# What a Nanobody Needs to Hold a Peroxiredoxin

Our target today is a thioredoxin-dependent peroxiredoxin.

The target, numbered straight along the chain: MIEVGKKAPALTLVNQDDDKVKLSDYAGKWVVLYFYPKDDTPGCTIEACEFSEGIKDLEKLDAIVLGCSPDDAESHRKFIAKHKLKVDLLSDPSHKVMEKYGAWGEKNMYGKIKEGVIRSTVIIDPAGKVAHHWKKVGAKGHAEKVKAKLAALREG

The starting nanobody, also numbered straight along the chain rather than by an antibody scheme: DVQLVESGGGSVQAGGSLRLSCAASGKTLLIQIMGWFRQAPGKEREGVAAGKTSNGKTYYADSVKGRFTVSLDNAENTVYLQMNSLKPEDTALYYCAARSFANLRALGPEDFFYWGQGTQVTVSS

Structure prediction before any mutation:
Amino acid sequence: MIEVGKKAPALTLVNQDDDKVKLSDYAGKWVVLYFYPKDDTPGCTIEACEFSEGIKDLEKLDAIVLGCSPDDAESHRKFIAKHKLKVDLLSDPSHKVMEKYGAWGEKNMYGKIKEGVIRSTVIIDPAGKVAHHWKKVGAKGHAEKVKAKLAALREG
Amino acid sequence: DVQLVESGGGSVQAGGSLRLSCAASGKTLLIQIMGWFRQAPGKEREGVAAGKTSNGKTYYADSVKGRFTVSLDNAENTVYLQMNSLKPEDTALYYCAARSFANLRALGPEDFFYWGQGTQVTVSS
């Protein structure tokens, strides 16, 4: 499980362009890693678009943004193209990385308990350690909260 | 921020070659795409070529395929554009551009955040 101040779980996942991405590739940078249930659904679209709108501000804070869902690379490419997203998206179809990050778990779906993606976000510092973790979030307005928290973390 | 400085522009006869360079400085660790755009007088700025810093994958506009080659030197934070078999229609102001996200689905001018001042390429017939 995720713990602030400890090393973030390693990951190696395929992105929208079928490139392998390792978390270690981003050493020296702040990483905003967010988990969302499914491409091109209303909440997930709001979240991705808001991160895209704020990407230049996050760059000024030395951060990059990665989204992660169970969708495959082709779905990610379509989602990016449709909404002109300015983020990179990772595929975790086995949900094993999401489990390590606490982004997979029990959900109440119409009175039944089922497993699924828990919308959440991790900030990882340049040394690869967890700096902050939102265990469960709503989509609207979340990118602005992440930006504000990252700015605060950089100050101090 | 990121500053981009182009060099290598000039005048050349049709069929000739030029090599453009663009050096990046500042917060360059965040750059995942570097590329080239061009703008002829009275025309819209158009993408020419781009490369990913992570793995060197490239994109070329159809009008320059086979004649232009983009390459990256990550150690020097520099992108090059080798322009061969130049034609008068290649005459334009060439801009270096960069950004922090890697996806190849958004390669229009509005998708790049950092821009150089441009270097003029003039190809006479």
């Amino acid at each position: 499980m995720i713990e602030v101040g400890k090393k973030a779980p390693a990951l190696t996942l395929v992105n929208q362009d079928d490139d392998k991405v390792k978390l270690s590739d981003y050493a020296g940078k702040w990483v905003v890693l967010y988990f969302y249930p499914k491409d091109d659904t209303p909440g997930c679209t709001i979240e991705a678009c808001e991160f895209s709108e704020g990407i230049k501000d996050l760059e000024k804070l030395d951060a990059i943004v990665l989204g992660c869902s169970p969708d495959d690379a082709e779905s990610h490419r379509k989602f990016i193209a449709k909404h002109k997203l300015k983020v990179d998206l990772l595929s975790d179809p086995s949900h094993k990385v999401m489990e390590k990050y606490g982004a997979w778990g029990e959900k109440n779906m119409y009175g039944k308990i089922k497993e699924g993606v828990i919308r959440s976000t991790v900030i990882i510092d340049p040394a690869g350690k967890v700096a902050h973790h939102w265990k469960k979030v709503g989509a609207k307005g979340h990118a602005e909260k992440v930006k504000a928290k990252l700015a605060a973390l950089r100050e101090g | 921020d990121v500053q981009l400085v182009e060099s290598g522009g000039g005048s050349v006869q049709a069929g000739g070659s030029l090599r453009l360079s663009c050096a990046a400085s500042g917060k360059t660790l965040l750059i995942q795409i570097m590329g080239w755009f061009r703008q002829a007088p009275g025309k819209e700025r158009e993408g020419v070529a781009a490369g990913k810093t992570s793995n060197g994958k490239t994109y070329y506009a159809d009008s320059v395929k086979g004649r232009f080659t983009v390459s990256l030197d990550n150690a020097e934070n520099t992108v090059y554009l080798q322009m061969n078999s130049l034609k008068p229609e290649d005459t334009a102001l060439y801009y270096c551009a960069a950004r922090s996200f890697a996806n190849l689905r958004a390669l229009g001018p509005e998708d790049f955040f950092y821009w150089g001042q441009g270097t003029q390429v003039t190809v006479s017939s």

Everything I show you, structures and binding effects alike, comes from computation; none of it has been measured.

## 1. N to D at position 103

The first candidate carries one mutation, N to D at position 103, in CDR3. With it introduced, the predicted affinity of the binder for the target falls by a large margin. In the template, the N103 side chain hydrogen-bonds to the backbone of the target's L85 and V87, and it rests against target residues Q16 and I80. Its own backbone bonds to the target's D88. For D103 the model gives no pose we can trust, so I can't tell you which contacts survive. A likely problem is charge: aspartate brings a negative charge close to the target's D88. The template stays as it is.

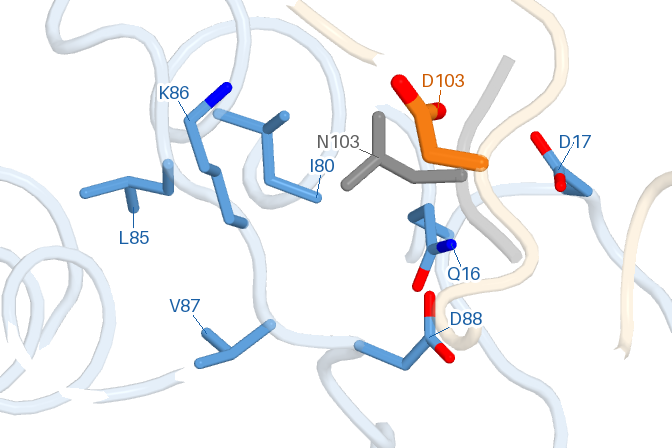
Close-up of N103D, with the old side chain in gray, the new one in orange and target residues Q16, D17, I80, L85, K86, V87 and D88 in blue. Only one of the repeated predictions is pictured each time, with dashes for its possible hydrogen bonds; the text goes by what most predictions agree on, which may be fewer bonds.

## 2. Changes at 105, 106 and 110

The next candidate combines R to Y at position 105, A to L at position 106 and E to D at position 110, all in CDR3. The trio is predicted to be favorable for binding, a plain improvement. R105 sat against the target's R77 and I80, with two like charges close together. Y105 lies against Q16, D17 and R77 instead. A106 had no lasting contact; L106 now reaches I80, K84, L85 and K86. D110 keeps the backbone bond to the target's K86. Losing the like charge and gaining greasy contact may both help, but the three mutations come together, so none earns the credit alone. All three go into the template.

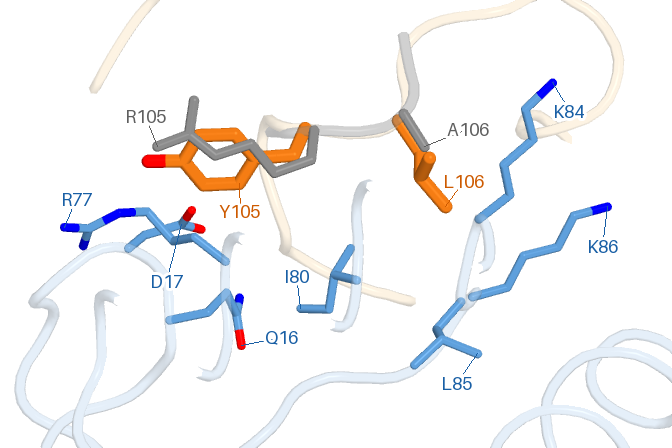
Close-up of R105Y and A106L, with target residues Q16, D17, R77, I80, K84, L85 and K86.

## 3. Changes at 55, 102 and 106

Now take N to H at position 55 in CDR2, with A to H at position 102 and L to A at position 106 in CDR3. Our model suggests that this set strongly hinders recognition of the target. H55 trades a hydrogen bond to the target's D19 for contact with D19 and a bond to the backbone of K20. H102 keeps its backbone bond to D88 and adds side-chain contact there. A106, though, gives up everything L106 was touching, and nearby the binder's L104 loses its backbone bond to the target's D17. The lost leucine surface is a plausible part of the cost, but we can't separate it from the two histidines. The template is unchanged.

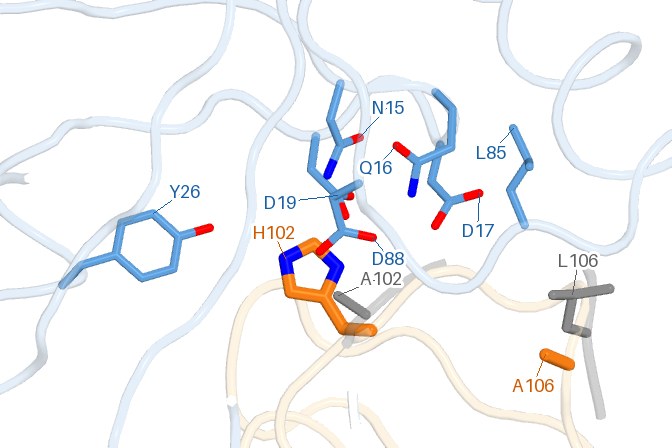
Close-up of A102H and L106A, with target residues N15, Q16, D17, D19, Y26, L85 and D88.

## 4. Changes at 101, 110 and 114

This candidate has F to N at position 101, D to E at position 110 and Y to G at position 114. Tried together; binding to the target drops sharply, per model. F101 lay against the target's K86, and N101 hydrogen-bonds to the K86 backbone instead. E110 loses D110's backbone bond and only grazes K56 and K86. G114 has no side chain to replace the tyrosine's hydrogen bond to E59. The binder's N103 also loses both side-chain bonds, to L85 and V87. So an aromatic ring and several polar links go at once, which probably adds up, though we can't rank the losses. We keep the template.

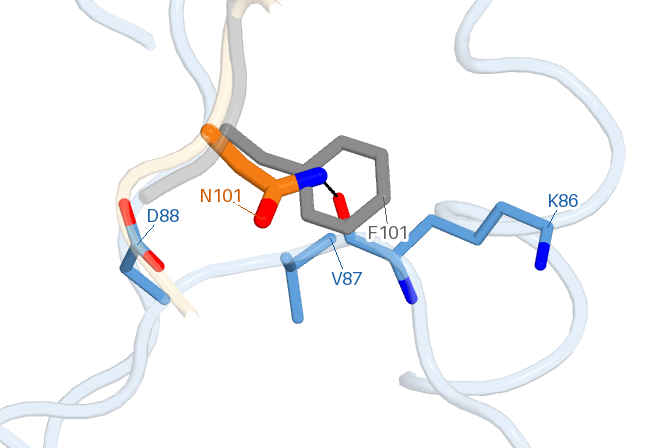
Close-up of F101N, with target residues K86, V87 and D88.

## 5. Changes at 29, 99 and 103

Here we have L to W at position 29 in CDR1, R to Q at position 99 and N to S at position 103. With these introduced, the predicted affinity of the binder for the target falls, again by a lot. W29 keeps the backbone bond to the target's K29 and still sits against that lysine, but no longer reaches G28. R99 only brushed E59, and Q99 has no steady contact. The striking change is at 103, where serine makes only glancing contact and every hydrogen bond of N103 disappears. Serine's side chain is polar but shorter, so it may simply not reach. The mutations are not isolated, and the template stands.

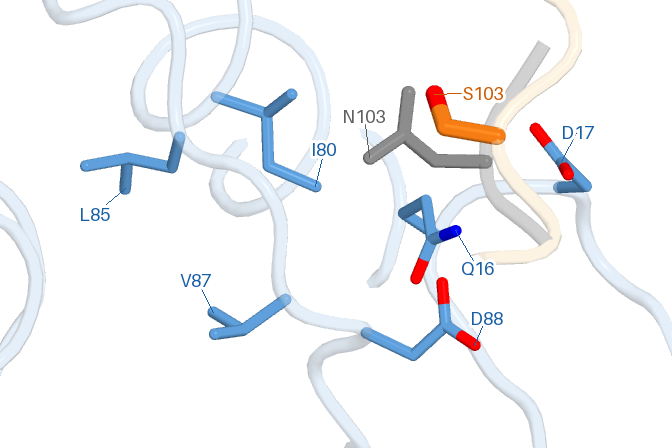
Close-up of N103S, with target residues Q16, D17, I80, L85, V87 and D88.

## 6. Changes at 29, 52 and 114

Next come L to G at position 29, K to S at position 52 and Y to N at position 114. The combination is predicted to be roughly neutral for binding. That may surprise you, because the contact list shrinks. G29 keeps only its backbone bond to the target's K29. S52 loses the salt bridges K52 made with D17 and D19. N114 grazes E59, where Y114 had a hydrogen bond. On the other side, the binder's Y105 gains a hydrogen bond to D17, which might offset some of the loss. The contacts don't settle why the balance comes out even. With no gain, the template is not replaced.

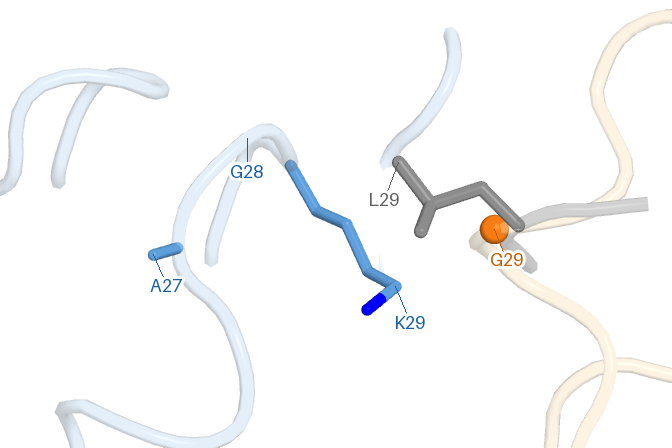
Close-up of L29G, with target residues A27, G28 and K29.

## 7. Changes at 101, 106 and 111

This candidate brings F to M at position 101, L to M at position 106 and D to E at position 111. Our model suggests that the set hinders recognition of the target, and badly. M101 still sits against the target's K86, as F101 did. M106 keeps I80 and K84, picks up A81, and loses L85 and K86. E111 grazes K86 just as D111 did. Yet N103 loses its side-chain bonds to L85 and V87, and S100 loses its backbone bond to E59. All three replacements keep the general character of the original, so perhaps shape matters here as well as polarity. The template carries on unchanged.

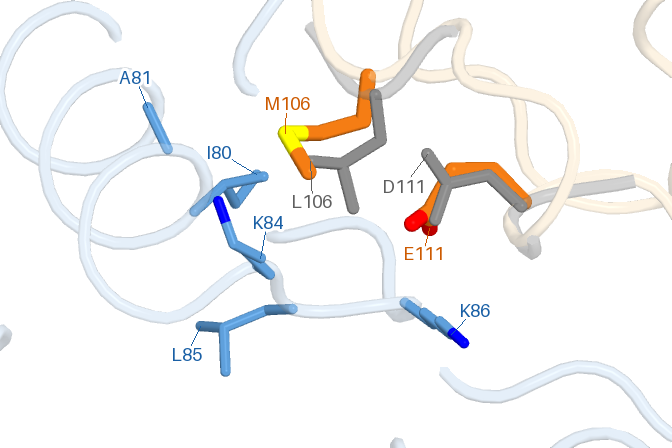
Close-up of L106M and D111E, with target residues I80, A81, K84, L85 and K86.

## 8. Changes at 33, 100 and 107

Now I to V at position 33 in CDR1, with S to T at position 100 and L to F at position 107 in CDR3. Tried together; binding to the target rises plainly, per model. Look for the reason in the contacts, though, and you won't find it. Positions 33 and 107 have no steady contact with the target before or after. T100 still rests against the target's E59 but loses both hydrogen bonds S100 made there. L106 and F113 each drop a contact too. The benefit may lie within the binder itself, but that is a guess. All three mutations join the template.

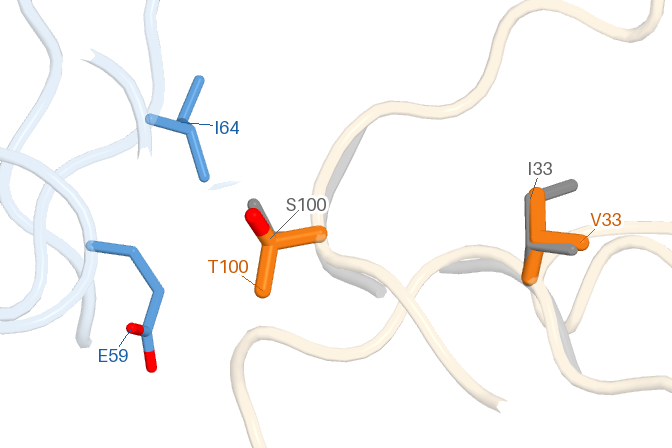
Close-up of S100T and I33V, with target residues E59 and I64.

## 9. Changes at 29, 32 and 103

Here are L to G at position 29, Q to L at position 32 and N to Q at position 103. With them introduced, the predicted affinity of the binder for the target falls steeply. G29 again keeps only the backbone bond to the target's K29. L32 grazes Y26 and D88, much as Q32 did. Q103 is the closest relative of asparagine we can offer: it still touches Q16 and I80 and bonds to the L85 backbone, but loses the bond to V87. Its chain is one carbon longer, and that may be enough to spoil the fit. The other two mutations cloud the picture. The template stays.

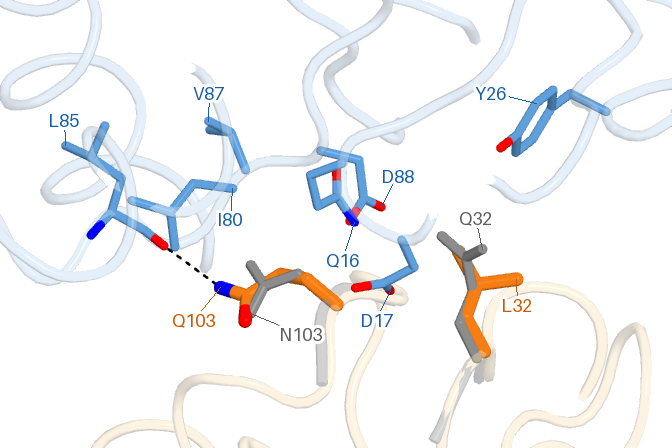
Close-up of N103Q and Q32L, with target residues Q16, D17, Y26, I80, L85, V87 and D88.

## 10. Y to L at position 105

A single mutation this time, Y to L at position 105. It is predicted to be favorable for binding, and plainly so. Y105 lay against the target's Q16 and R77. L105 leaves Q16, keeps R77 and gains I80, while the neighboring L106 recovers its contact with L85. A greasy leucine beside a greasy isoleucine is a sensible match, and it probably contributes. Because nothing else is mutated, the predicted gain belongs to this substitution. L105 enters the template.

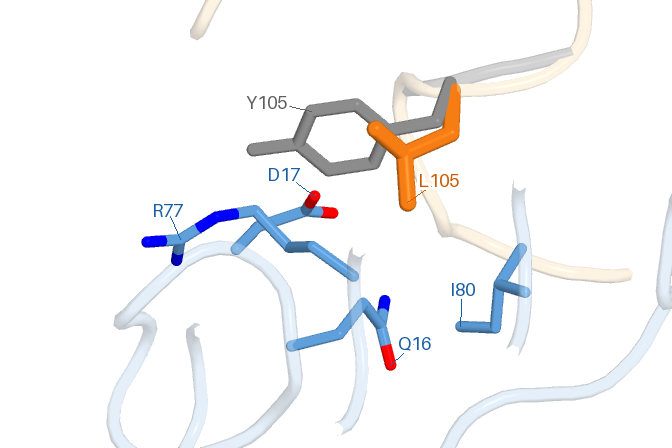
Close-up of Y105L, with target residues Q16, D17, R77 and I80.

## 11. A to I at position 102

Another single mutation, A to I at position 102. Our model suggests that it severely hinders recognition of the target. The backbone bond to the target's D88 survives, and I102 even adds side-chain contact with D88. But the binder's L104 loses both its backbone bond to D17 and its contact with that residue. The likely trouble is bulk: a large greasy side chain where alanine was small, set against a charged aspartate. We return to the template.

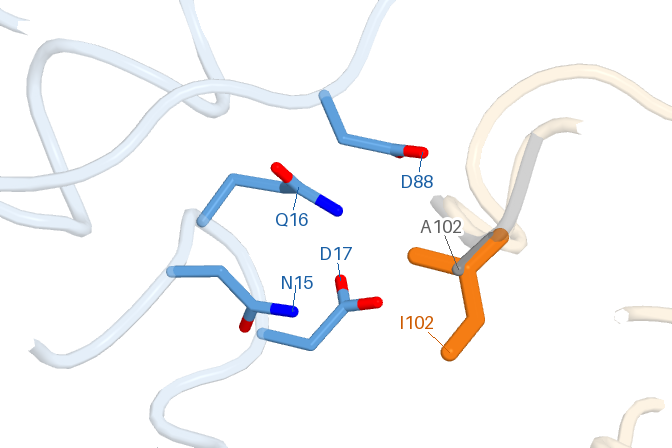
Close-up of A102I, with target residues N15, Q16, D17 and D88.

## 12. Changes at 30, 101 and 110

This candidate carries L to H at position 30 in CDR1, F to W at position 101 and D to W at position 110. Tried together; binding to the target drops heavily, per model. L30 sat against the target's K29 and D62, and H30 moves to E59. W101 keeps K86 and adds I55. W110 preserves the backbone bond to K86. Elsewhere, L29 loses contact with K29, and L104 with D17. Two large tryptophans may crowd the site, but the contacts alone don't pick a culprit. The template is kept.

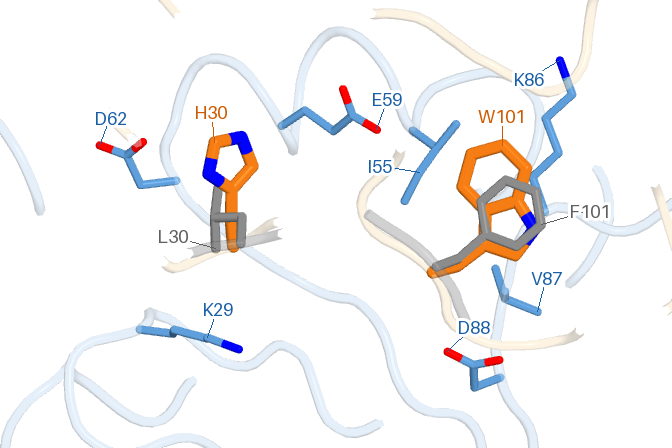
Close-up of L30H and F101W, with target residues K29, I55, E59, D62, K86, V87 and D88.

## 13. N to P at position 103

Back to one mutation, N to P at position 103. With it introduced, the predicted affinity of the binder for the target falls by a wide margin. P103 still touches the target's Q16 and I80, and adds V87. What it cannot supply is polarity: the side-chain bonds to L85 and V87 go, and so does the backbone bond to D88. Contact remains while hydrogen bonding vanishes, which suggests the bonds matter. The template holds.

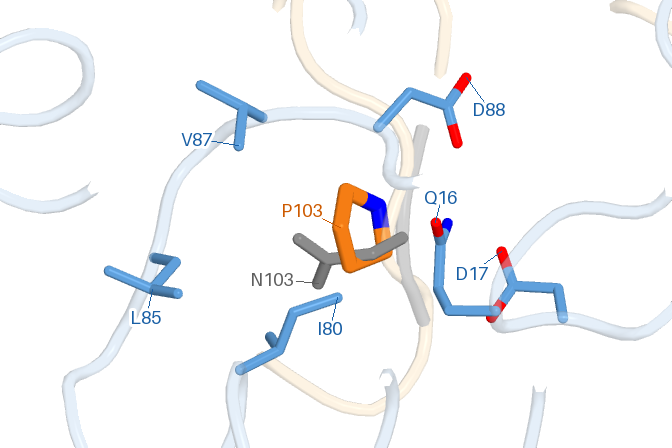
Close-up of N103P, with target residues Q16, D17, I80, L85, V87 and D88.

## 14. Changes at 29, 103 and 106

Now L to F at position 29, N to P at position 103 and L to R at position 106. The set is predicted to be strongly unfavorable for binding. F29 keeps its backbone bond to the target's K29 and reaches D62. P103 loses the same hydrogen bonds as before. R106 gives up L85 and K86, touches I80 and stays against K84, where two positive charges now meet. That repulsion probably doesn't help, but proline alone already costs a great deal. No change to the template.

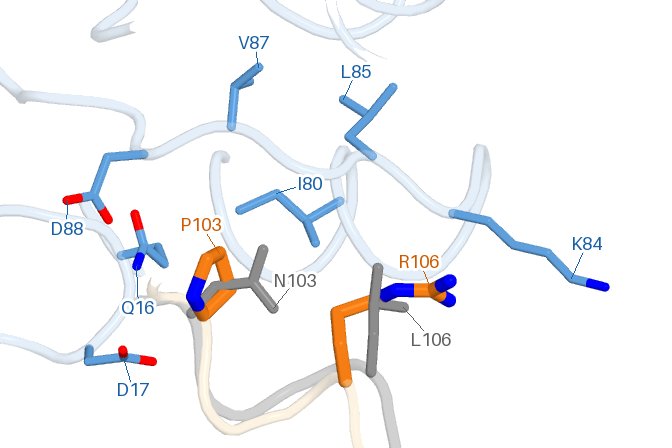
Close-up of N103P and L106R, with target residues Q16, D17, I80, K84, L85, V87 and D88.

## 15. Changes at 27, 29 and 106

Consider K to S at position 27, L to F at position 29 and L to V at position 106. Our model suggests that together they hinder recognition of the target, a plain loss rather than a large one. S27 loses K27's salt bridge to the target's D62. F29 holds on to K29 but not G28. V106 touches only K84, where L106 also covered L85 and K86. A lost charge pair and a smaller greasy surface both fit the decline, and we can't divide it between them. The template remains.

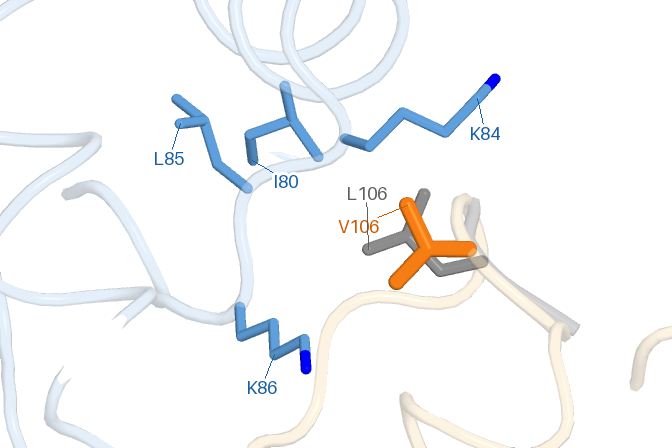
Close-up of L106V, with target residues I80, K84, L85 and K86.

## 16. Changes at 100, 103 and 106

This one has T to N at position 100, N to S at position 103 and L to R at position 106. Tried together; binding to the target drops a long way, per model. N100 actually gains: it touches E59 and I64 and bonds to the backbone of A63. S103 keeps its backbone bond to D88 but loses both side-chain bonds. R106 again puts a positive charge against the target's K84. The new contacts at 100 evidently don't make up for the rest. The template stays put.

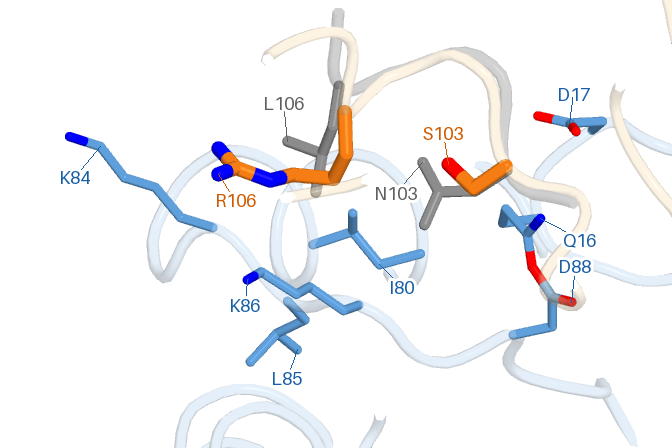
Close-up of N103S and L106R, with target residues Q16, D17, I80, K84, L85, K86 and D88.

## 17. L to F at position 105

Finally, a single mutation, L to F at position 105. With it introduced, the predicted affinity of the binder for the target falls sharply. F105 sits against the target's Q16 and R77 and loses I80, much the arrangement Y105 had. N103 also loses its bond to V87, and L104 its contacts with D17. The larger aromatic ring seems to suit this spot less well than leucine. The template is unchanged.

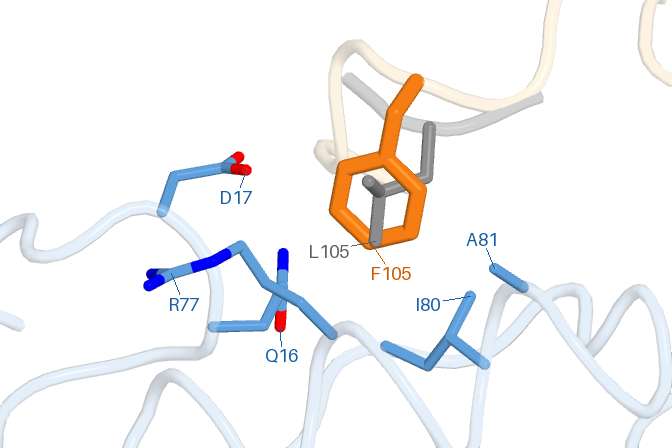
Close-up of L105F, with target residues Q16, D17, R77, I80 and A81.

## The final design and what this target wants

The best design overall is the candidate with Y to L at position 105, built on the two earlier sets we kept. It is predicted to bind far better than the starting nanobody.

The final nanobody: DVQLVESGGGSVQAGGSLRLSCAASGKTLLIQVMGWFRQAPGKEREGVAAGKTSNGKTYYADSVKGRFTVSLDNAENTVYLQMNSLKPEDTALYYCAARTFANLLLFGPDDFFYWGQGTQVTVSS

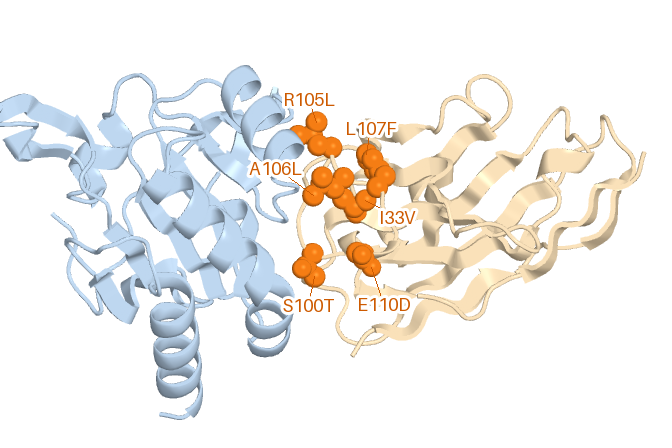
The whole final complex, with the target in pale blue, the binder in pale orange and the side chains that differ from the start as orange spheres.

So what do the predictions favor? Start with N103 on the binder. Aspartate and proline each fail there alone, and serine and glutamine fail in company. Keep the asparagine, whose side chain bonds to the backbone of the target's L85 and V87.

At 102, stay small. Isoleucine fails alone, and histidine fails within a group. At 105, choose leucine, which beats tyrosine and phenylalanine in direct comparisons and meets the target's I80 and R77. At 106, leucine also looks best: alanine, methionine, valine and arginine all appear in losing sets, though never alone. Avoid a positive charge there, beside the target's K84.

F101 deserves caution. Asparagine, methionine and tryptophan all sit in losing groups, so keeping phenylalanine against K86 is the safer choice, not a proven need. The same goes for D110, whose backbone bond to K86 was present in tryptophan's losing set too.

Around the edge, the target's D17, D19 and D62 suit the binder's lysines at 27, 52 and 57. Yet the set that lost K52 came out about even, so that lysine may be less critical than its salt bridges suggest. Position 29 tolerated glycine in that same set, and Y114 tolerated asparagine.

Last, remember positions 33, 100 and 107: valine, threonine and phenylalanine helped as a group, for reasons the contacts don't show. For this target, the predictions favor a precise asparagine, a small neighbor at 102 and well-placed leucines over sheer size or a longer list of contacts.